Nanobody changes against a hemerythrin-like protein

The target is a hemerythrin-like domain-containing protein from Pseudomonadota.

Target sequence: MDQTHNEFISLVNQLAESERDNFIRLFEQLVRHTHAHFESEGQLMELYRFPAIREHMDEHQRVLGELDRFAEKVARGSLAMGRDYVTNHLPGWFDLHARTMDSALAAHLKLHGNR

Starting nanobody, numbered sequentially along the chain: DVQLVESGGGLVQAGGSLRVSCAASGRTYYTRAMGWFRQAPGKEREFVAAIKLDSGSTYYADSVKGRFTISRDSAKNTVYLQMNSLKPEDTAVYYCAAAPFVLSSRIGRLDAYDYWGQGTQVTVSS

Structure prediction before any mutation:
């Protein structure tokens, strides 16, 4: 599991235990981290011509859209939906995405990118 | 890494119109906000207009509302600023900016944008 995935898990855990002002700040950090992480994954997929790249990028855009919308609400002090999302929905999605994409990407790199 | 190139600047008389363009290239798939800032000689760079690319929502500085329109060509990675009813105080270098994410409450902040163009000069004569 790379450093970026560990940072994501750490932010989600901190969010789950945070109070209002820390939650707002940490939620913004999570959103920025997720944008950067997906951008890096997209760069890797393009470099190695990953065959399911469109499907992965579409999933990235869906999650980023949800995060961006919740970020607007959280920034205005409306926390309930964002807290529910990061506590009850995002961790499960992230775990599945990491297992599925990491396995598929690693297999692809083994066949096409590595010695 | 996103590269931004502005074009369309020039000299125009007060009351006239001008359109400036910003062409984005590189890794643009994850860019979700683009905007325009301007800097007059001896002044700080200031917000002009922005668009969120996913929603199409647009934002304007009070000084340009009703005169300027920001838009995007969905077939190209290009953002436009249509400037109507130009005034001498609109004279500035106009800069294109882009970011992966910007909150609406921070849309006018310089530090919200990660990528910048080199600028295009707009001069409005009286």
């Amino acid at each position: 599991m790379d450093q970026t995935h560990n940072e994501f898990i750490s932010l989600v855990n901190q969010l789950a235990e945070s109070e209002r002002d820390n939650f707002i700040r940490l939620f913004e950090q999570l959103v920025r981290h997720t944008h950067a992480h997906f951008e890096s994954e997209g760069q890797l997929m393009e470099l190695y011509r990953f065959p399911a790249i469109r499907e992965h990028m579409d999933e990235h855009q869906r999650v980023l859209g949800e995060l961006d919308r919740f970020a607007e609400k959280v920034a205005r002090g409306s926390l309930a939906m964002g807290r529910d999302y990061v506590t009850n929905h995002l961790p499960g999605w992230f775990d599945l995405h990491a297992r599925t994409m990491d396995s598929a990407l690693a297999a692809h790199l083994k066949l096409h990118g590595n010695r | 890494d996103v590269q931004l190139v502005e074009s369309g600047g020039g000299l125009v008389q007060a009351g006239g119109s001008l359109r400036v363009s910003c062409a984005a290239s590189g890794r643009t798939y994850y860019t979700r906000a683009m905007g325009w800032f301007r800097q007059a000689p001896g002044k700080e760079r200031e917000f002009v207009a922005a668009i969120k690319l996913d929603s199409g929502s647009t934002y304007y500085a009070d000084s340009v509302k009703g005169r300027f329109t920001i838009s995007r060509d969905s077939a190209k990675n290009t953002v436009y600023l249509q400037m109507n009813s130009l005034k001498p105080e609109d004279t500035a270098v106009y800069y294109c900016a882009a970011a992966p994410f910007v909150l609406s409450s921070r849309i006018g902040r310089l530090d919200a944008y990660d990528y910048w163009g080199q600028g295009t000069q707009v001069t409005v004569s009286s």

All structures and binding outcomes here are computational estimates, and none has been measured.

1. What happens when the binder changes from L to M at position 103, in CDR3? Prediction: The variant ranks far worse than the starting design, which remains the baseline. L103 rests against target A71, E72 and A75, whereas the methionine variant cannot be placed reliably on the target. Branched leucine may fit this helical surface better than a longer, more flexible chain.

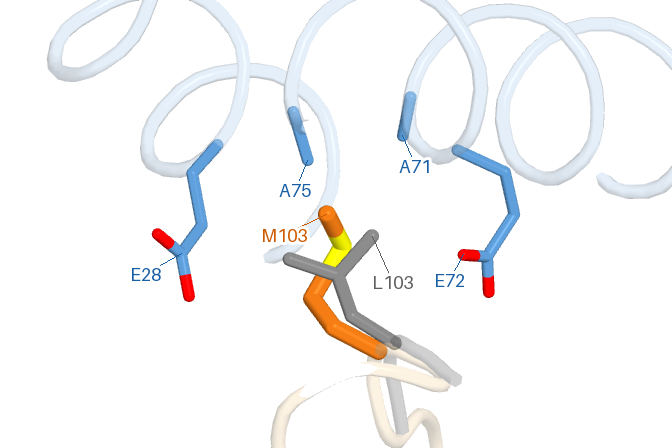
L to M at position 103 beside target A71, E72 and A75, with the old side chain gray, the new one orange and target residues blue. Each close-up shows one of several predicted models, with close polar atoms joined by dashes; the discussion ignores those that don't recur across predictions.

2. How does R to H at position 27, in CDR1, fare? Prediction: It ranks about the same, and the baseline stays. Histidine keeps the contact with target Q43 and replaces the salt bridge to E46 with a hydrogen bond, apparently an adequate substitute. Binder Y29 and Y30 lose their hydrogen bonds to the target backbone at no evident cost.

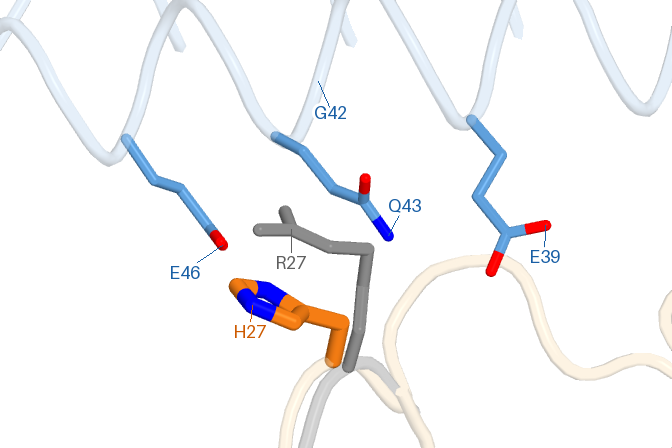
R to H at position 27, with target E39, G42, Q43 and E46.

3. What does Y to H at position 30, in CDR1, do? Prediction: Binding is expected to be far weaker, so tyrosine stays. Y30 lies against target F38, E39, M57, H60 and L64, and hydrogen-bonds to H60 and the F38 backbone. Histidine may be too short to span this site, though there is no dependable structure of the variant to confirm it.

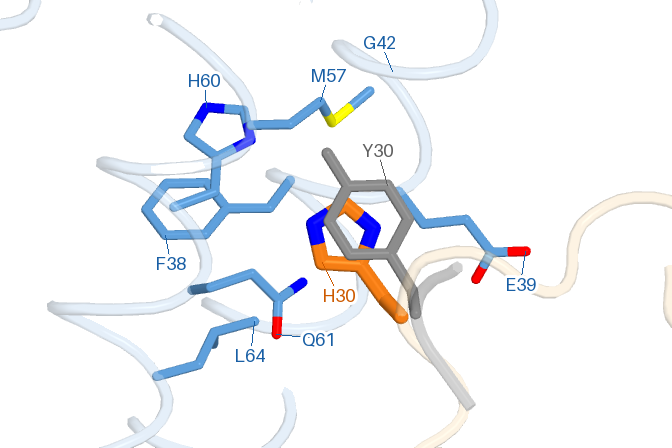
Y to H at position 30, among target F38, E39, M57 and H60.

4. What about Y to N at position 30? Prediction: This variant is far less likely to bind, by the model, and is dropped. Its bound arrangement is uncertain. Asparagine can form hydrogen bonds, but probably lacks the reach and ring surface that tyrosine offers target F38, M57 and H60.

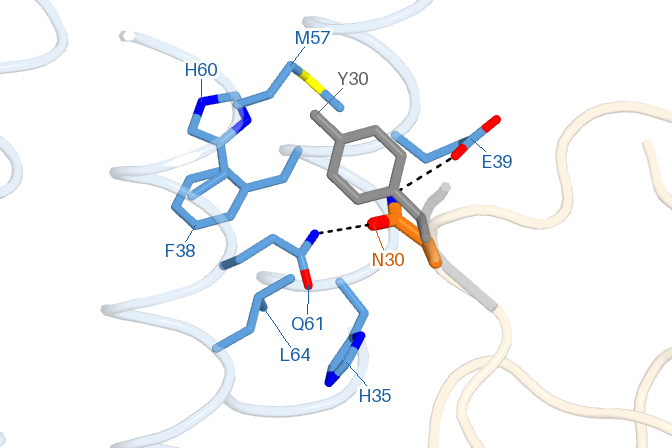
Y to N at position 30, near target F38, M57, H60 and L64.

5. What follows from D to N at position 114, in CDR3? Prediction: The ranking is essentially unchanged, and the baseline keeps aspartate. Neither residue makes a lasting contact with the target, which may be why removing the negative charge matters little.

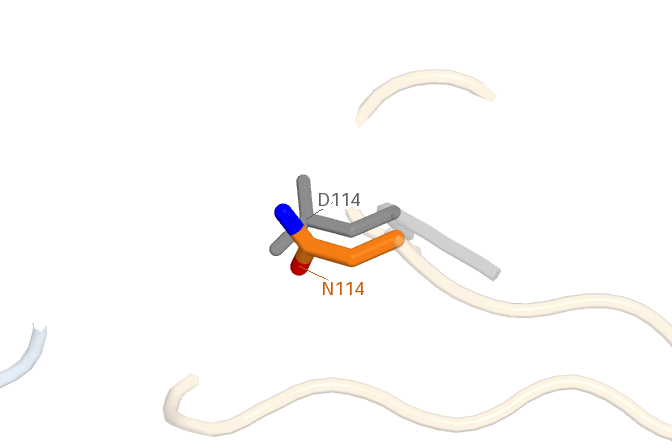
D to N at position 114, with no target residue close enough to draw.

6. How does the binder respond to R to K at its own position 32, in CDR1? Prediction: Modelled affinity decreases, so arginine stays. Binder R32 hydrogen-bonds to target Q61, touches L64 and forms a salt bridge with D68. Lysine keeps only the Q61 bond, and the backbone of binder Y29 loses its own bond to Q61. Positive charge alone seems insufficient, perhaps because arginine's broad guanidinium group can engage several neighbours at once.

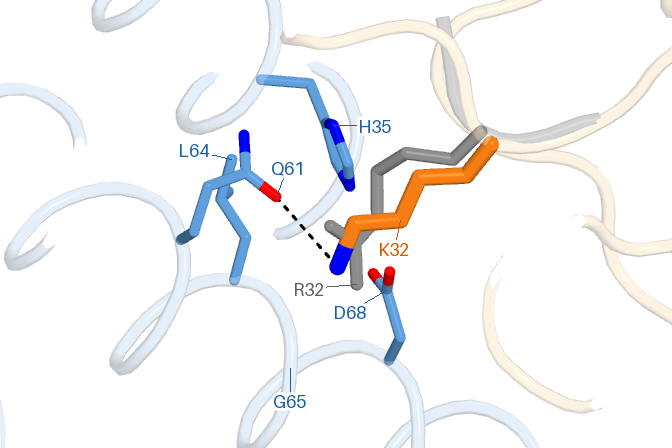
R to K at binder position 32, with target Q61, L64 and D68.

7. What is the effect of Y to F at position 30? Prediction: The change is predicted to impair binding greatly and is not kept. Phenylalanine still meets target F38, E39 and M57, but loses the hydrogen bonds to H60 and the F38 backbone, along with packing against H60 and L64. Binder Y29 also loses its backbone bond to target Q61, and binder R32 its contact with L64. Since only a hydroxyl is removed, that group appears to anchor this part of the loop.

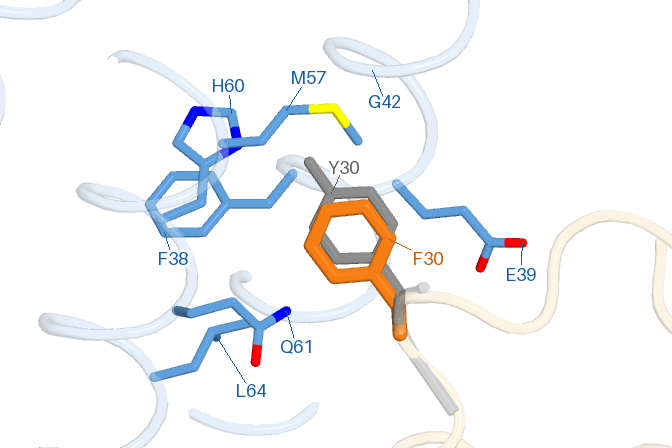
Y to F at position 30, among target F38, E39, M57 and H60.

8. What happens with A to E at position 112, in CDR3? Prediction: The variant ranks better and becomes the baseline. Alanine has no stable target contact, whereas glutamate forms a salt bridge with target R32. Binder F101 also gains contact with that arginine, while binder Y30 loses contact with target L64. The new charge pair is the likely benefit, and it may also offset repulsion between target R32 and nearby binder R106.

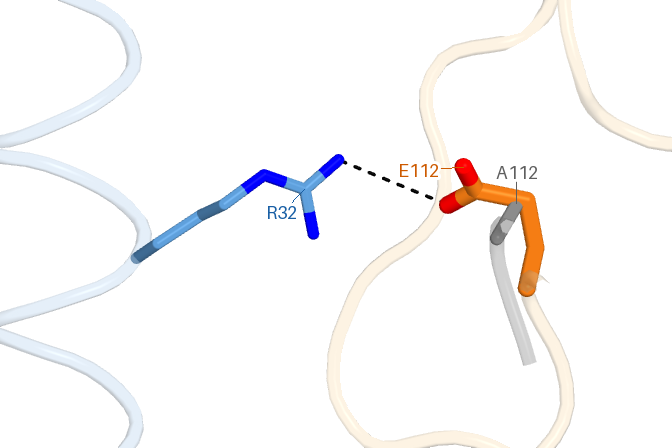
A to E at position 112, beside target R32.

9. With E112 in the binder, how does Y to N at position 30 fare? Prediction: Computed affinity decreases sharply, and the baseline stands. Asparagine hydrogen-bonds to target Q61 but gives up tyrosine's contacts with F38, E39, G42, M57 and H60. Binder Y29 loses its hydrogen bond to target D58 and its packing against Q61. A salt bridge gained between binder R27 and target E46 evidently cannot make up for these losses.

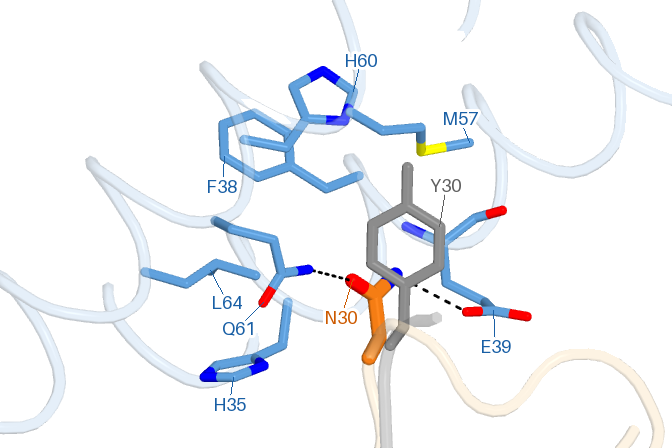
Y to N at position 30, with target F38, M57, H60 and Q61.

10. On the same baseline, what does Y to H at position 30 do? Prediction: It ranks far worse and is set aside. Histidine touches target F38, E39 and L64 but makes none of tyrosine's hydrogen bonds, again suggesting that a ring alone is insufficient. Elsewhere, binder Y29 loses its bond to target D58, binder P100 gains contact with target H35, and binder D1 comes near the similarly negative target E39.

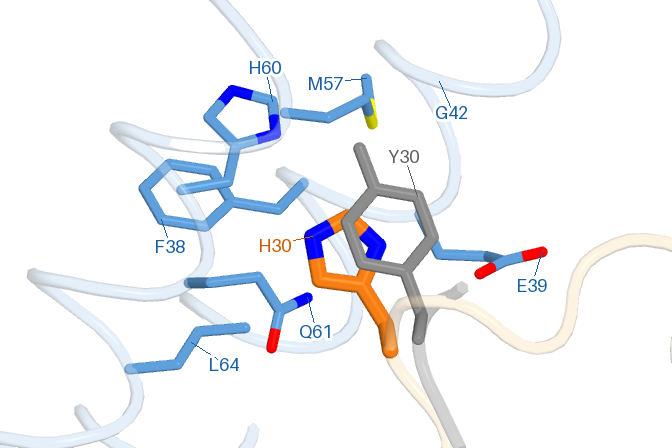
Y to H at position 30, near target F38, E39, H60 and L64.

11. What comes of R to F at position 27? Prediction: Modelled binding is about as strong as before, and arginine stays. In this baseline, R27 forms a salt bridge with target E39 and touches Q43. Phenylalanine instead lies along G42, Q43, E46 and M57, while binder Y30 regains target L64 but loses its bond to the F38 backbone. The added packing may roughly balance the lost polar contacts.

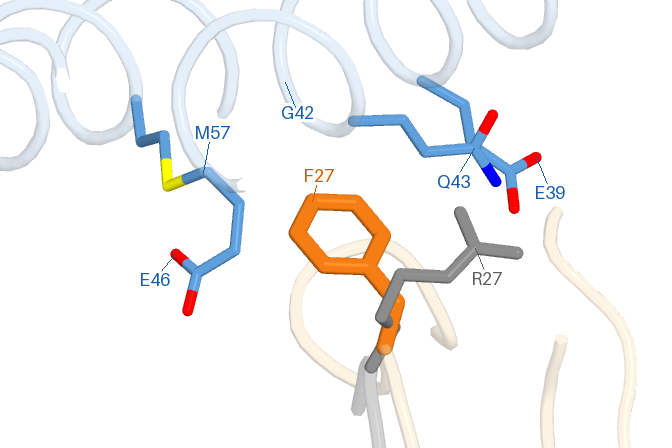
R to F at position 27, with target G42, Q43, E46 and M57.

12. How does A to V at position 33, in CDR1, affect the design? Prediction: Computed affinity increases, and the baseline now carries both V33 and E112. Neither alanine nor valine touches the target consistently, so the contacts do not explain the gain. The larger, branched side chain might steady the binder's own loops, but that is conjecture.

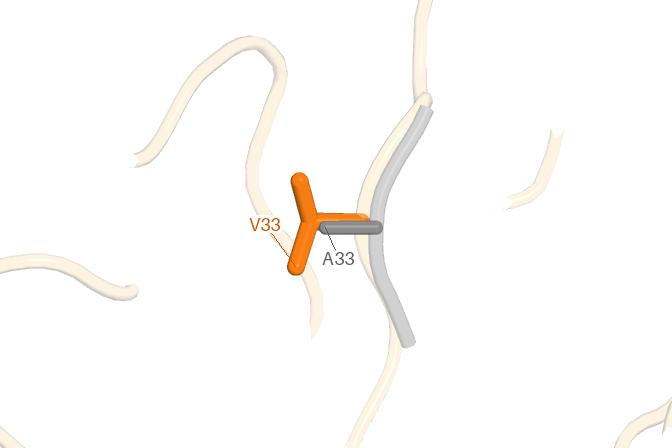
A to V at position 33, with no target residue near enough to show.

13. What about R to K at position 27? Prediction: The variant ranks about level with the baseline and is not adopted. Here arginine only rests against target Q43, and lysine does the same. Either long, positive side chain seems able to supply this modest contact.

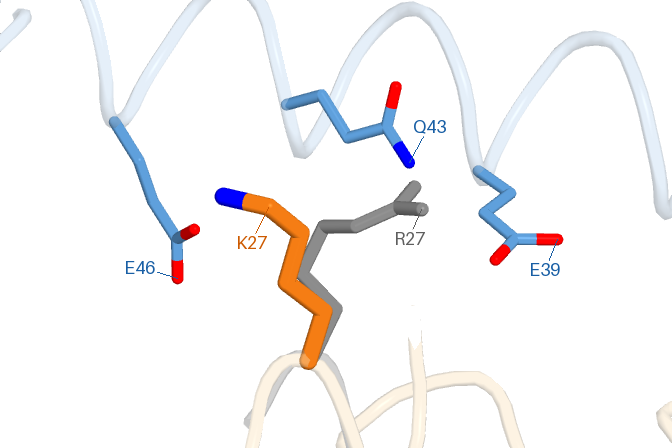
R to K at position 27, beside target E39, Q43 and E46.

14. With V33 and E112 in the binder, what does Y to N at position 30 do? Prediction: Modelled binding is far weaker, and tyrosine is retained. Asparagine touches and hydrogen-bonds to target E39, which binder Y29 now also contacts. Position 30 no longer engages target F38, G42, M57 or H60, suggesting that a bond to another partner cannot replace tyrosine's fit.

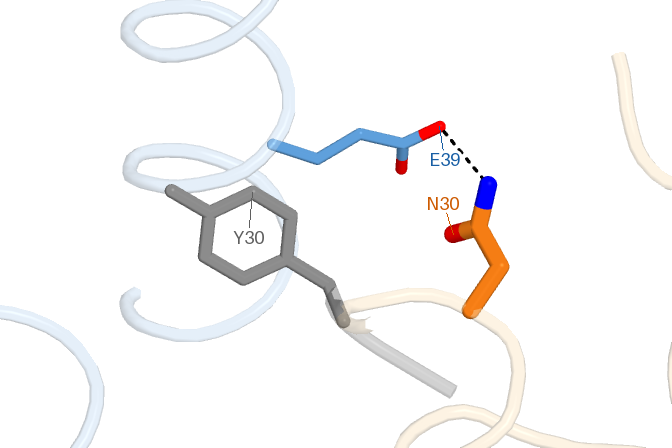
Y to N at position 30 beside target E39, with the old binder laid onto the new pose.

15. How does Y to L at position 30 compare? Prediction: The variant is much less likely to bind, by the model, and is discarded. Of tyrosine's target partners, leucine keeps only E39, and the backbone of binder Y29 loses its bond to target Q61. A hydrophobic side chain without tyrosine's length and polar tip appears poorly suited to this site.

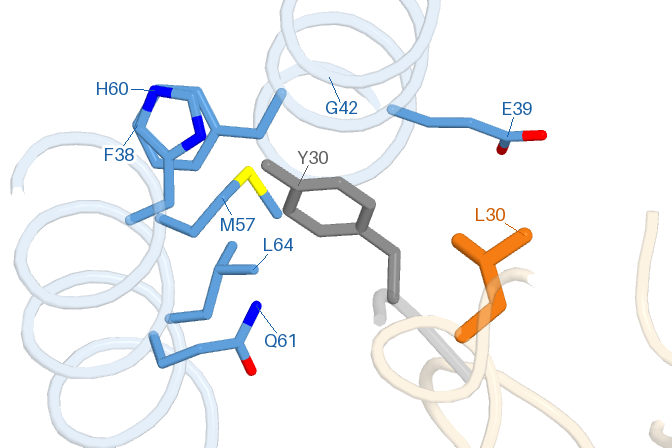
Y to L at position 30, among target F38, E39, M57 and H60.

16. What is the effect of Y to N at position 29, in CDR1? Prediction: Expected affinity holds roughly steady, and the baseline is unchanged. Packing against target M57 gives way to a hydrogen bond with E46, while the bond from the binder's backbone to target Q61 persists. That bond does not use the side chain, which may help explain the tolerance.

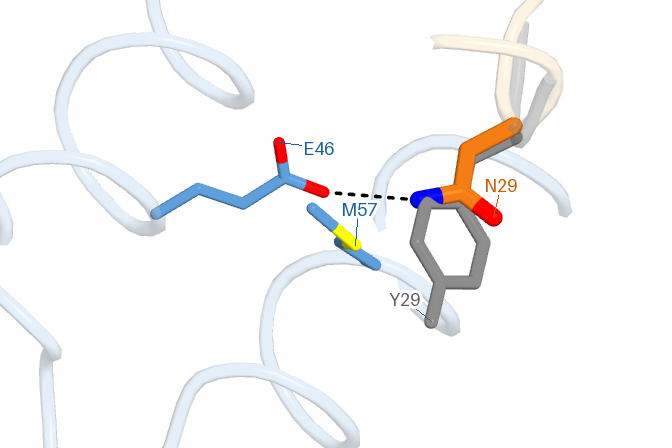
Y to N at position 29, with target E46 and M57.

17. What happens with R to Y at position 106, in CDR3? Prediction: The variant ranks far worse, so arginine remains. R106 forms a salt bridge with target E28, despite lying near the positive target R32. Tyrosine removes that like-charge pairing but finds no lasting contact of its own. The attraction to E28 probably outweighs any repulsion.

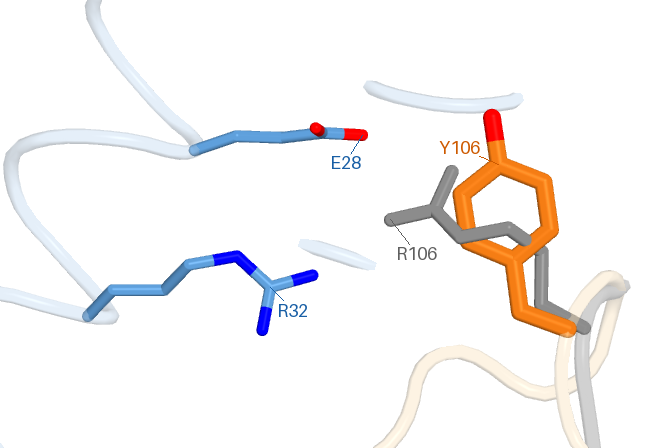
R to Y at position 106, beside target E28 and R32.

18. How does F to L at position 101, in CDR3, fare? Prediction: The change is predicted to impair binding and is not kept. Phenylalanine spans target V31, R32, H35, D68 and A71, whereas leucine reaches only target R32 and H35. Binder L103 also loses contact with target A75. The broad ring seems better able to bridge these helical stretches.

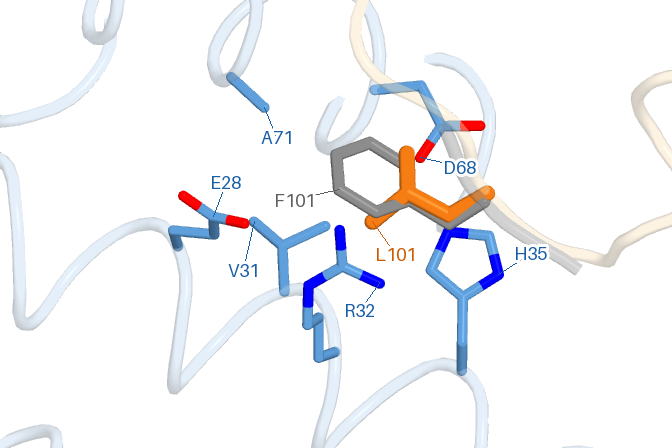
F to L at position 101, with target V31, R32, H35, D68 and A71.

The best design combines A to V at position 33 with A to E at position 112. It ranks far better than the start, and its interface is predicted with confidence.

Final sequence: DVQLVESGGGLVQAGGSLRVSCAASGRTYYTRVMGWFRQAPGKEREFVAAIKLDSGSTYYADSVKGRFTISRDSAKNTVYLQMNSLKPEDTAVYYCAAAPFVLSSRIGRLDEYDYWGQGTQVTVSS

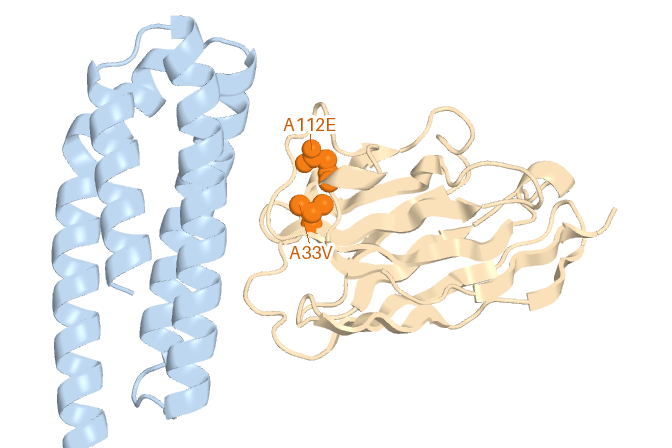
The whole final complex, with the target pale blue, the binder pale orange and the side chains that differ from the start as orange spheres.

What does this target want from a binder? In CDR1, the predictions favor tyrosine at position 30, its ring against target F38, E39, G42, M57 and H60, with hydrogen bonds to H60 and the F38 backbone. They also favor arginine at binder position 32, reaching target Q61, L64 and D68, and valine over alanine at position 33, though it makes no steady contact.

In CDR3, they favor an aromatic ring at position 101, leucine at 103, and complementary charges: arginine at 106 for target E28 and glutamate at 112 for target R32. Binder K52 and S104 make polar contacts with target E72, but no variant tests their importance.

Binder positions 27, 29 and 114 tolerate the changes tried without a clear gain. The predictions argue against replacing binder Y30, even with phenylalanine, and against lysine at 32, leucine at 101, methionine at 103 or tyrosine at 106.